Interviewer: Which surface of the target does this minibinder cover?

Designer: It covers an exposed strand of a bacterial octanoyltransferase, a neighbouring hydrophobic patch on a helix, and surrounding loops rich in lysine and arginine.

Interviewer: The target sequence is: MLWCKAMIIVDLGRVSYDEGLFRQKKTHNERVAGRTGDTVILLEHDPVITIGKSGGEEDLLVPKENIFERGIDVRSVNRGGKITCHYPGQLVVYPIIDLSGYENDIHAFVYNLEEVIIRTLADFKVMGERISGLRGIFVGNNKIAAIGIEVRKAVTMHGFAFNVVEDCSLYSLFIPCGIRDKGITFLESCVGPDTEFDMGMVKERVLHHFSDIFQEDIK

The 67-residue binder starts as: LFTDDVYIQDDFDEDADDDGKDRLYFSVYYKDPDTGEWKEKKLPVQYDDDGNPLHSNLYDIIKEALQ

Predicted starting complex, target first:
Amino acid sequence: MLWCKAMIIVDLGRVSYDEGLFRQKKTHNERVAGRTGDTVILLEHDPVITIGKSGGEEDLLVPKENIFERGIDVRSVNRGGKITCHYPGQLVVYPIIDLSGYENDIHAFVYNLEEVIIRTLADFKVMGERISGLRGIFVGNNKIAAIGIEVRKAVTMHGFAFNVVEDCSLYSLFIPCGIRDKGITFLESCVGPDTEFDMGMVKERVLHHFSDIFQEDIK
Amino acid sequence: LFTDDVYIQDDFDEDADDDGKDRLYFSVYYKDPDTGEWKEKKLPVQYDDDGNPLHSNLYDIIKEALQ
């Protein structure tokens, strides 16, 4: 008899960036302590522009004060990379997973997150691709998902942000990630006119592929 | 090696001005035992002839950064 690992699913719905960060850190501490199992957190953030360790406010196209007046937060955050955003309609997935159960292989873990996204896109008849030397998933030359993880005490944090519902409004406020010749796209922009979907369907397919690729049952 | 004083982030060089080429790397953050100050070592991802990454295990990445 093969033992299957069980994966805990936590869907937070729409939350602030700070609430999402708090829940990640809390779950990470519990996983490190062995008080909980591998967990996948699903959420959508309130509108926020985040500036990673490699970026700065020089990537903003408008003053921060004008961004705040629109109800959009601007945060310097502890992740790699430059500037990005989160918005209601972007599916954010934070896997809190102990890599000791996966041979401590950080590359394989990122590859598997990419596969989750690619297979989910395929369920909606959209071809997502890796581009060599770049992080994220692209449709043609347009990034549809941003990926970045942190590993502390062999347990992962962060994950990926998947552009589901079309909303260009935050992306017009900054220079996206600094990748020349690459744009941004959304699942809604890529599906054919006869394809119906909603965030619930997208979440269900993401979790299906997560369970399949990581060989963990959902509980 | 898996202590509060070290962590890894995957990242890439977003500067594509060499005609669209980015480079993947690991950022290893560690606390200097003498000063308590956080430091960073960037380890480029290297690949074999088949395109498989050469430094993927957490232990190996941390050891390389801290040697």

How do they fit together?

Designer: The binder's first strand pairs with the target's strand at Ile149 and Val151, while a binder loop and helix settle around target Asn104 to His107. All structures and changes in binding here are predictions, not measurements. Each round is compared with the template, the best design so far.

Interviewer: What does Y7F do in the first strand?

Designer: Predicted affinity is about unchanged, so the template stays. Binder Phe7 still rests against target Glu150 and Arg152 but lacks the hydroxyl that hydrogen-bonds to Lys53. That bond appears dispensable.

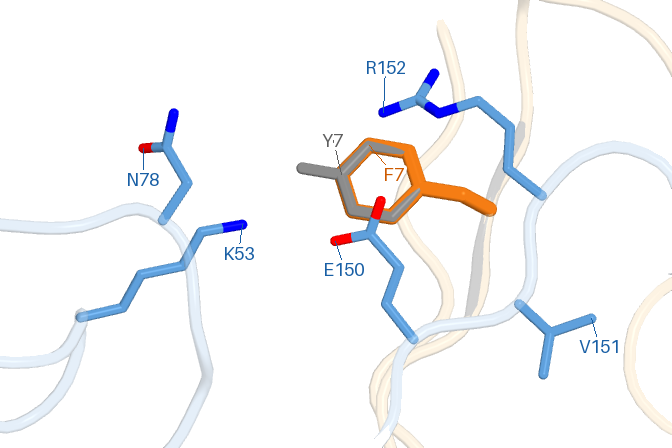
Y7F near target Lys53, Glu150 and Arg152, with the old side chain gray, the new one orange and target residues blue. Each close-up shows one of several predicted models, with close polar atoms joined by dashes; the text follows the consensus of the predictions, so the two can differ.

Interviewer: And P53D/L58R, in a loop and the helix?

Designer: The pair comes out far behind in the prediction. Binder Leu58 nestles among target Leu99, Ile106, Val151 and Ala154, and arginine abandons them for Glu103 to Asp105. Binder Asp53 keeps proline's contact with target His107 but sits near the like-charged Asp105. Lost hydrophobic packing and repulsion could both contribute.

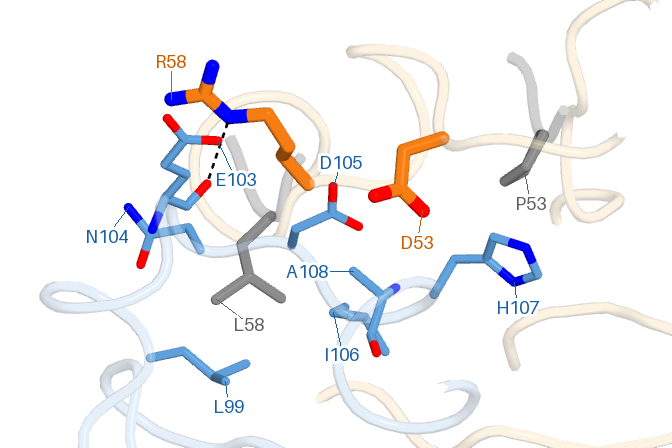
P53D/L58R with target Leu99 and the stretch from Glu103 to Ala108.

Interviewer: What about the loop mutation R23K?

Designer: The predicted effect is neutral. Either side chain only grazes target Gly133, so exchanging one positive residue for another alters little.

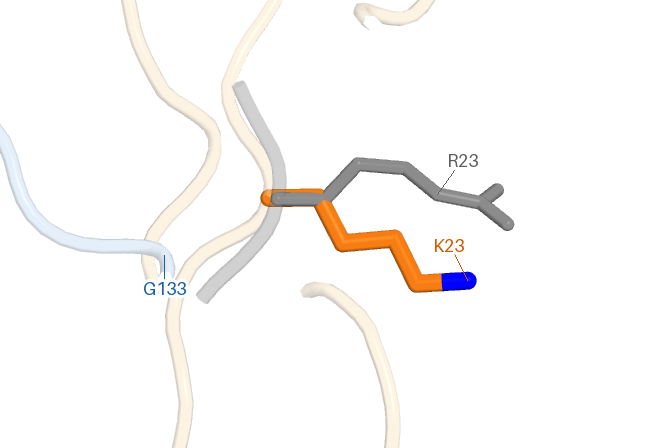
R23K beside target Gly133.

Interviewer: Back in the first strand, how does D10T fare?

Designer: It comes out level in the prediction. Binder Thr10 gives up the salt bridge to target Arg135 but keeps the backbone pairing with Ile149. New hydrogen bonds elsewhere, to target Ser54 and Gly178, may compensate.

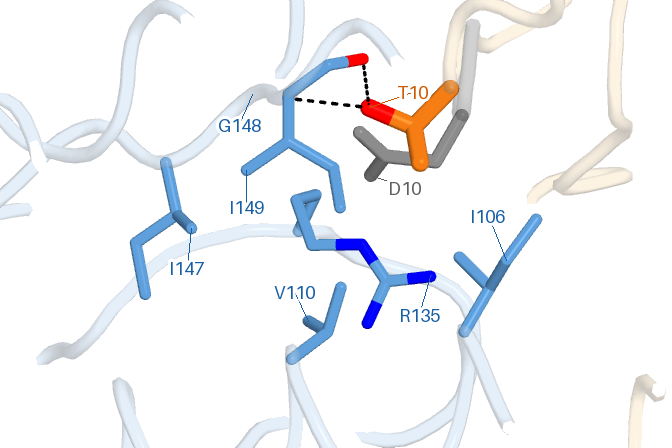
D10T with target Ile106, Arg135 and Ile149.

Interviewer: What happens with D11V/Y29E, in the first and second strands?

Designer: Predicted affinity falls sharply. Binder Val11 cannot make aspartate's hydrogen bond to the backbone of target Gly81, and binder Gln9 loses its hold on target Asn78 and Arg79. Binder Glu29 gains a salt bridge to target Lys53, apparently too little compensation. Neither mutation can be blamed alone.

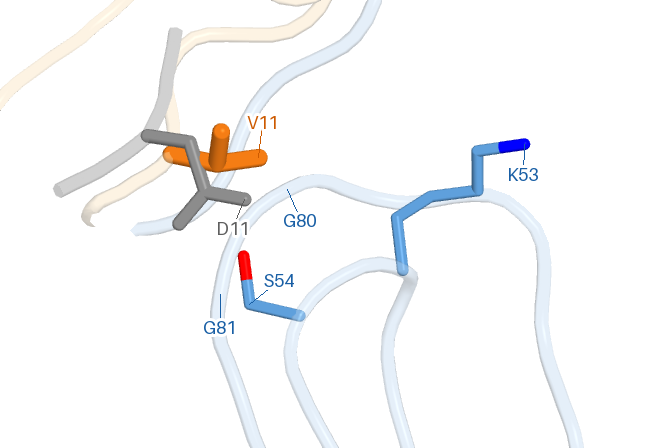
D11V near target Ser54, Gly80 and Gly81.

Interviewer: And S56T, in the loop before the helix?

Designer: It is predicted to strengthen binding and becomes the template. Like serine, binder Thr56 hydrogen-bonds to target Asp105, pairs with the backbone of Ile106 and leans on His107. The contacts don't explain the gain, though threonine's branched side chain might steady the loop.

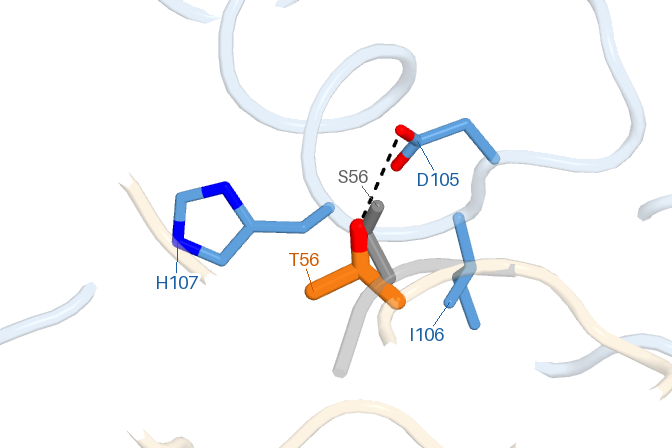
S56T alongside target Asp105, Ile106 and His107.

Interviewer: What does F12I do in the first strand?

Designer: The predicted effect is negative. Binder Phe12 spans target Leu134, Arg135 and Ile179, whereas isoleucine reaches only Leu134. A broad ring probably covers these loops better than a short, branched side chain.

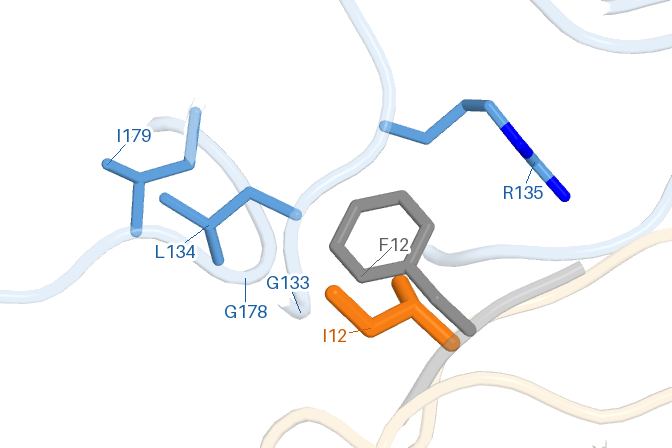
F12I among target Leu134, Arg135 and Ile179.

Interviewer: How about F2L/L58I, near the amino terminus and in the helix?

Designer: Predicted affinity rises, and both mutations join S56T in the template. Binder Leu2 stays against target Lys153 but leaves Ala154. Binder Ile58 loses target Leu99 while keeping Ile106, Val151, Ala154 and the backbone bond to Asn104. The patch keeps a hydrophobic occupant, but these contacts reveal neither why the pair helps nor which mutation is responsible.

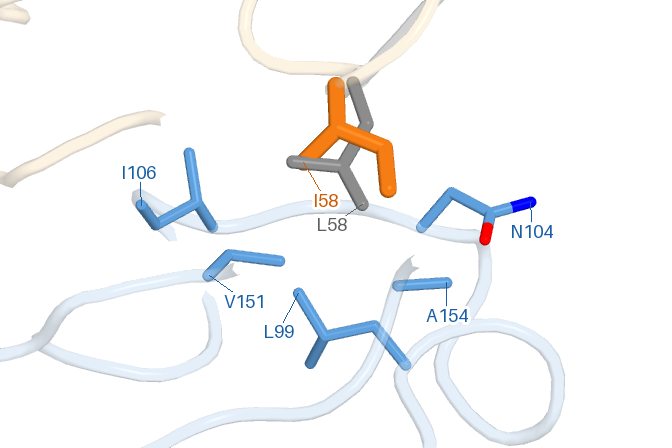
L58I amid target Leu99, Asn104, Ile106, Val151 and Ala154.

Interviewer: What comes of I8L, in the first strand?

Designer: It is predicted to weaken binding. The backbone bond to target Val151 survives, but the side chain shifts from target Ile106 to Val151, and binder Asp10 also slips away from target Ile106 and Val110. Isoleucine generally suits strands well, and its shape may matter here as much as its hydrophobicity.

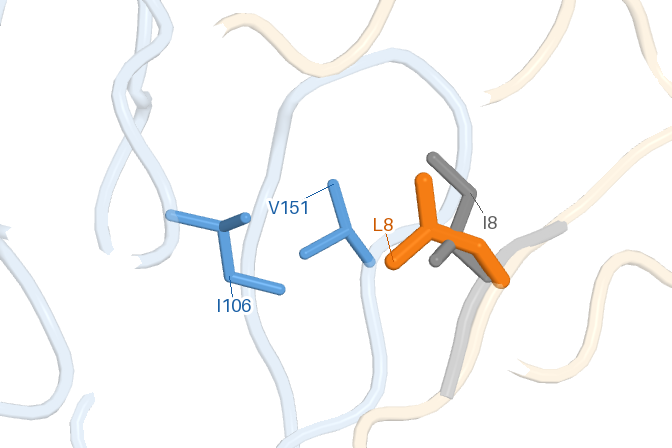
I8L with target Ile106 and Val151.

Interviewer: And Y29H, in the second strand?

Designer: Predicted affinity holds steady, so the template keeps tyrosine. Binder His29 still lies against target Lys53 and adds a hydrogen bond to it, with no evident benefit.

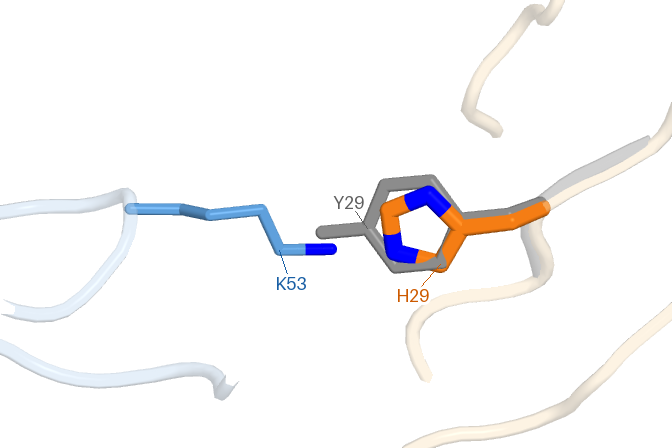
Y29H next to target Lys53.

Interviewer: What about changing two neighbours with D11E/F12I?

Designer: That comes out behind in the prediction. Binder Glu11 hydrogen-bonds to the backbone of target Gly80 instead of Gly81, and binder Ile12 loses the ring's contact with target Arg135. Since F12I is unfavorable alone, it is the likelier cause.

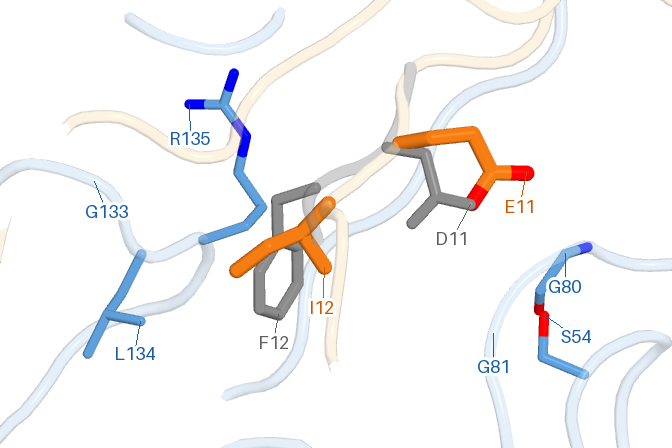
D11E/F12I with target Gly80, Gly81, Leu134 and Arg135.

Interviewer: How does D10L/L24E, across the two strands, turn out?

Designer: The prediction is about even, and the template stands. Binder Leu10 loses the salt bridge to target Arg135 and the backbone bond to Ile149, resting against His107 and Val110. Binder Glu24 gives up leucine's packing along target Gly133 to Arg135, but takes over the salt bridge and hydrogen-bonds to His107. The acidic and hydrophobic roles seem to trade places.

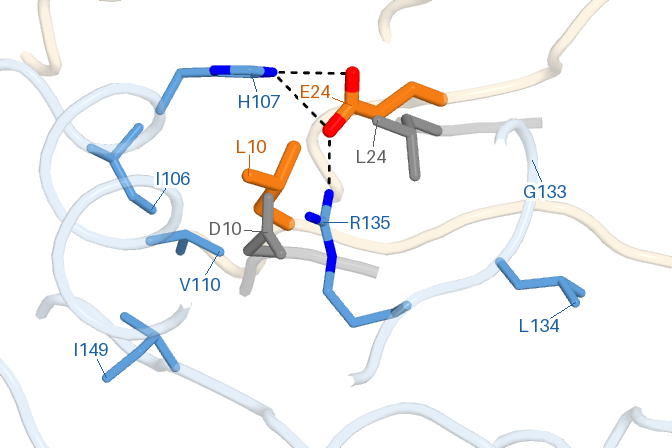
D10L/L24E near target His107, Val110, Arg135 and Ile149.

Interviewer: What does D11E do by itself?

Designer: It leaves predicted binding much the same and is not kept. Binder Glu11 stays against target Gly80 without the hydrogen bond to Gly81. That points further to F12I as the problem in D11E/F12I, and suggests that losing this bond alone does not explain D11V/Y29E.

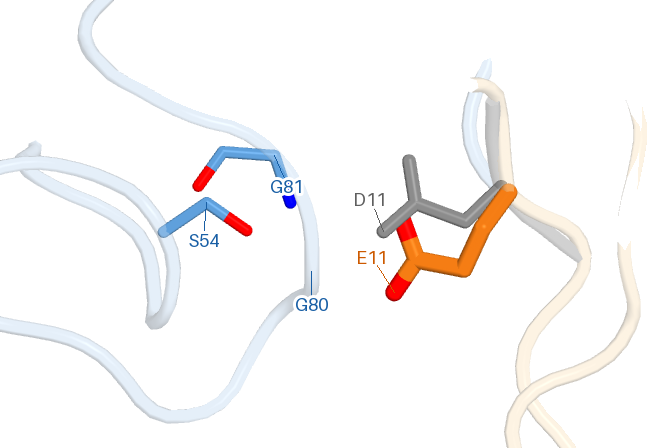
D11E beside target Ser54, Gly80 and Gly81.

Interviewer: And replacing two aromatic residues with F12D/Y29Q?

Designer: The predicted effect is strongly negative. Binder Asp12 touches target Leu134 and hydrogen-bonds to the backbone of Arg135, but has no ring to lay against it. Binder Gln29 hardly reaches target Lys53. Losing Phe12 plausibly matters again, though the two effects cannot be separated.

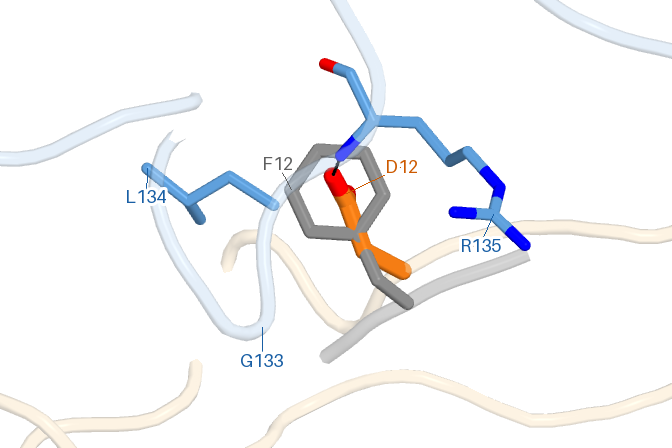
F12D with target Gly133, Leu134 and Arg135.

Interviewer: What follows from I8Q/Y59D, in the first strand and the helix?

Designer: It comes out far behind in the prediction, and the binder cannot be placed reliably, so its new contacts are unknown. In the template, binder Ile8 touches target Ile106 and binder Tyr59 lies against target Asn104. Polar replacements may undermine both supports.

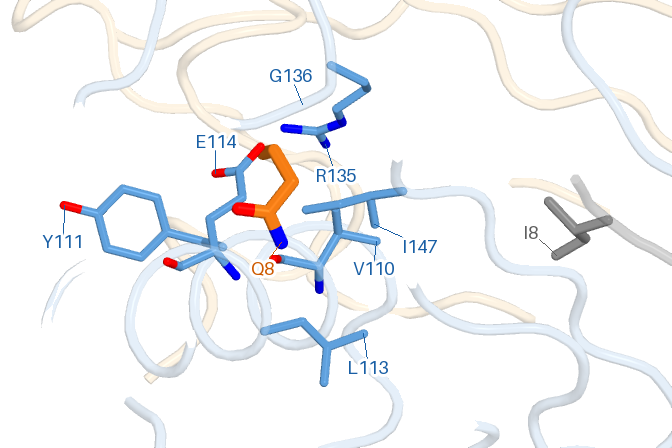
I8Q laid onto the template's pose, with target Val110, Tyr111, Arg135 and Ile147.

Interviewer: How does the round with D10E/Y29E go?

Designer: Predicted affinity falls. Binder Glu10 keeps the salt bridge to target Arg135 and reaches His107, but loses Ile106, Val110 and the backbone pairing with Ile149. Binder Glu29 forms a salt bridge with target Lys53 while approaching the like-charged Glu150. Repulsion may offset that attraction, although Y29E never appears alone.

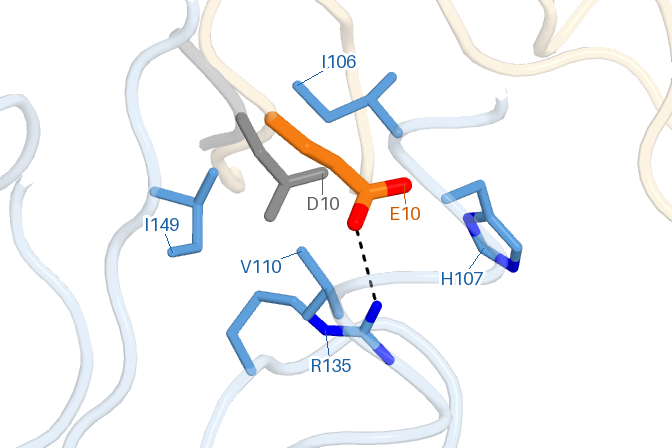
D10E among target Ile106, His107, Val110, Arg135 and Ile149.

Interviewer: And E14Y, in the loop after the first strand?

Designer: It is predicted to weaken binding. Binder Glu14 lies against target Lys82 and hydrogen-bonds to the backbone of Gly178. Tyrosine turns instead to target Leu134, Ile179 and the backbone of Arg135, while binder Phe12 loses its contact with Leu134. The two rings may compete for one surface.

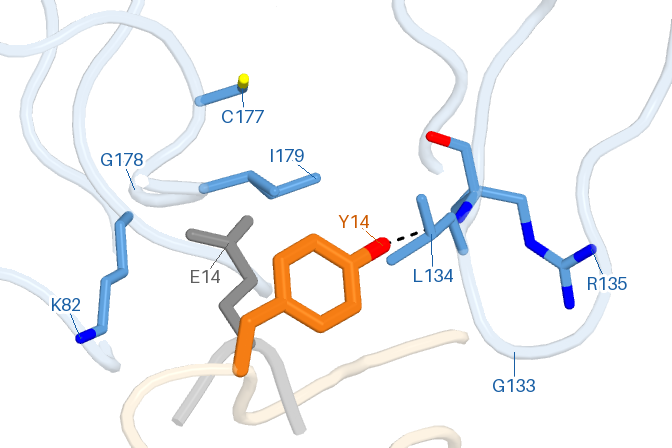
E14Y with target Lys82, Leu134, Arg135, Gly178 and Ile179.

Interviewer: What about L24D/I58L, in the second strand and the helix?

Designer: The predicted effect is negative. Binder Asp24 exchanges packing along target Gly133 to Arg135 for a salt bridge with Arg135. Binder Leu58 regains target Leu99 but loses Val151. Either change could be costly, so this fits a preference for Ile58 without proving it.

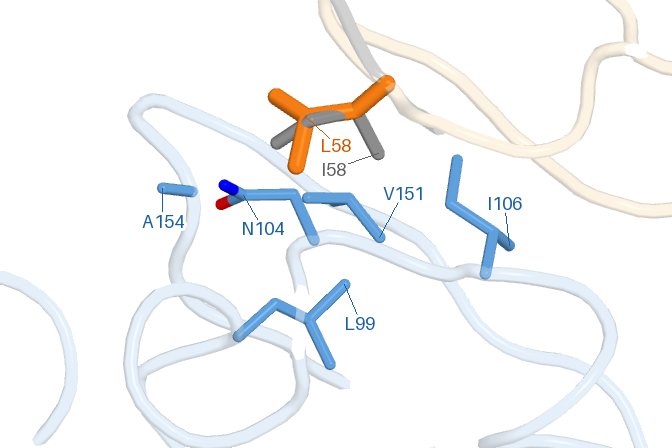
I58L amid target Leu99, Asn104, Ile106, Val151 and Ala154.

Interviewer: Which design is best overall?

Designer: The one carrying F2L/S56T/L58I, which comes out ahead of the start in the prediction and has a confidently modelled interface. Its sequence is: LLTDDVYIQDDFDEDADDDGKDRLYFSVYYKDPDTGEWKEKKLPVQYDDDGNPLHTNIYDIIKEALQ

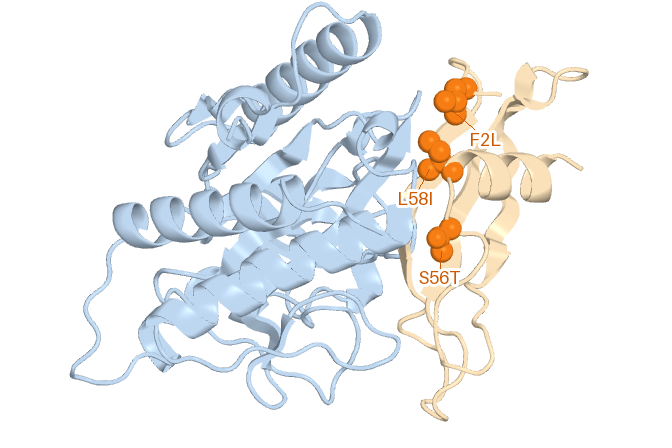
The whole final complex, with the target pale blue, the binder pale orange and the F2L/S56T/L58I side chains as orange spheres.

Interviewer: So what does this target want from a binder?

Designer: The predictions favor a strand paired with target Ile149 and Val151, with well-fitted hydrophobic side chains around it. That means isoleucine at binder position 8 against target Ile106, and phenylalanine at 12 over target Leu134 and Arg135. They also favor threonine at 56 beside target Asp105, and an aliphatic residue at 58 in the patch around target Ile106, Val151 and Ala154. Isoleucine does best there, with the caveat that it arrives together with binder Leu2.

Individual polar contacts look more negotiable. Binder positions 7, 10, 11, 23 and 29 each accept a substitution, and the acid facing target Arg135 can move from 10 to 24 when leucine moves the other way. The predictions argue against removing the ring at 12, or putting leucine at 8 or tyrosine at 14. With less certainty, because the mutations come in pairs, they also discourage charge at 53 and 58, polar replacements at 8 and 59, and giving up packing at 24 or 29 merely to add a salt bridge.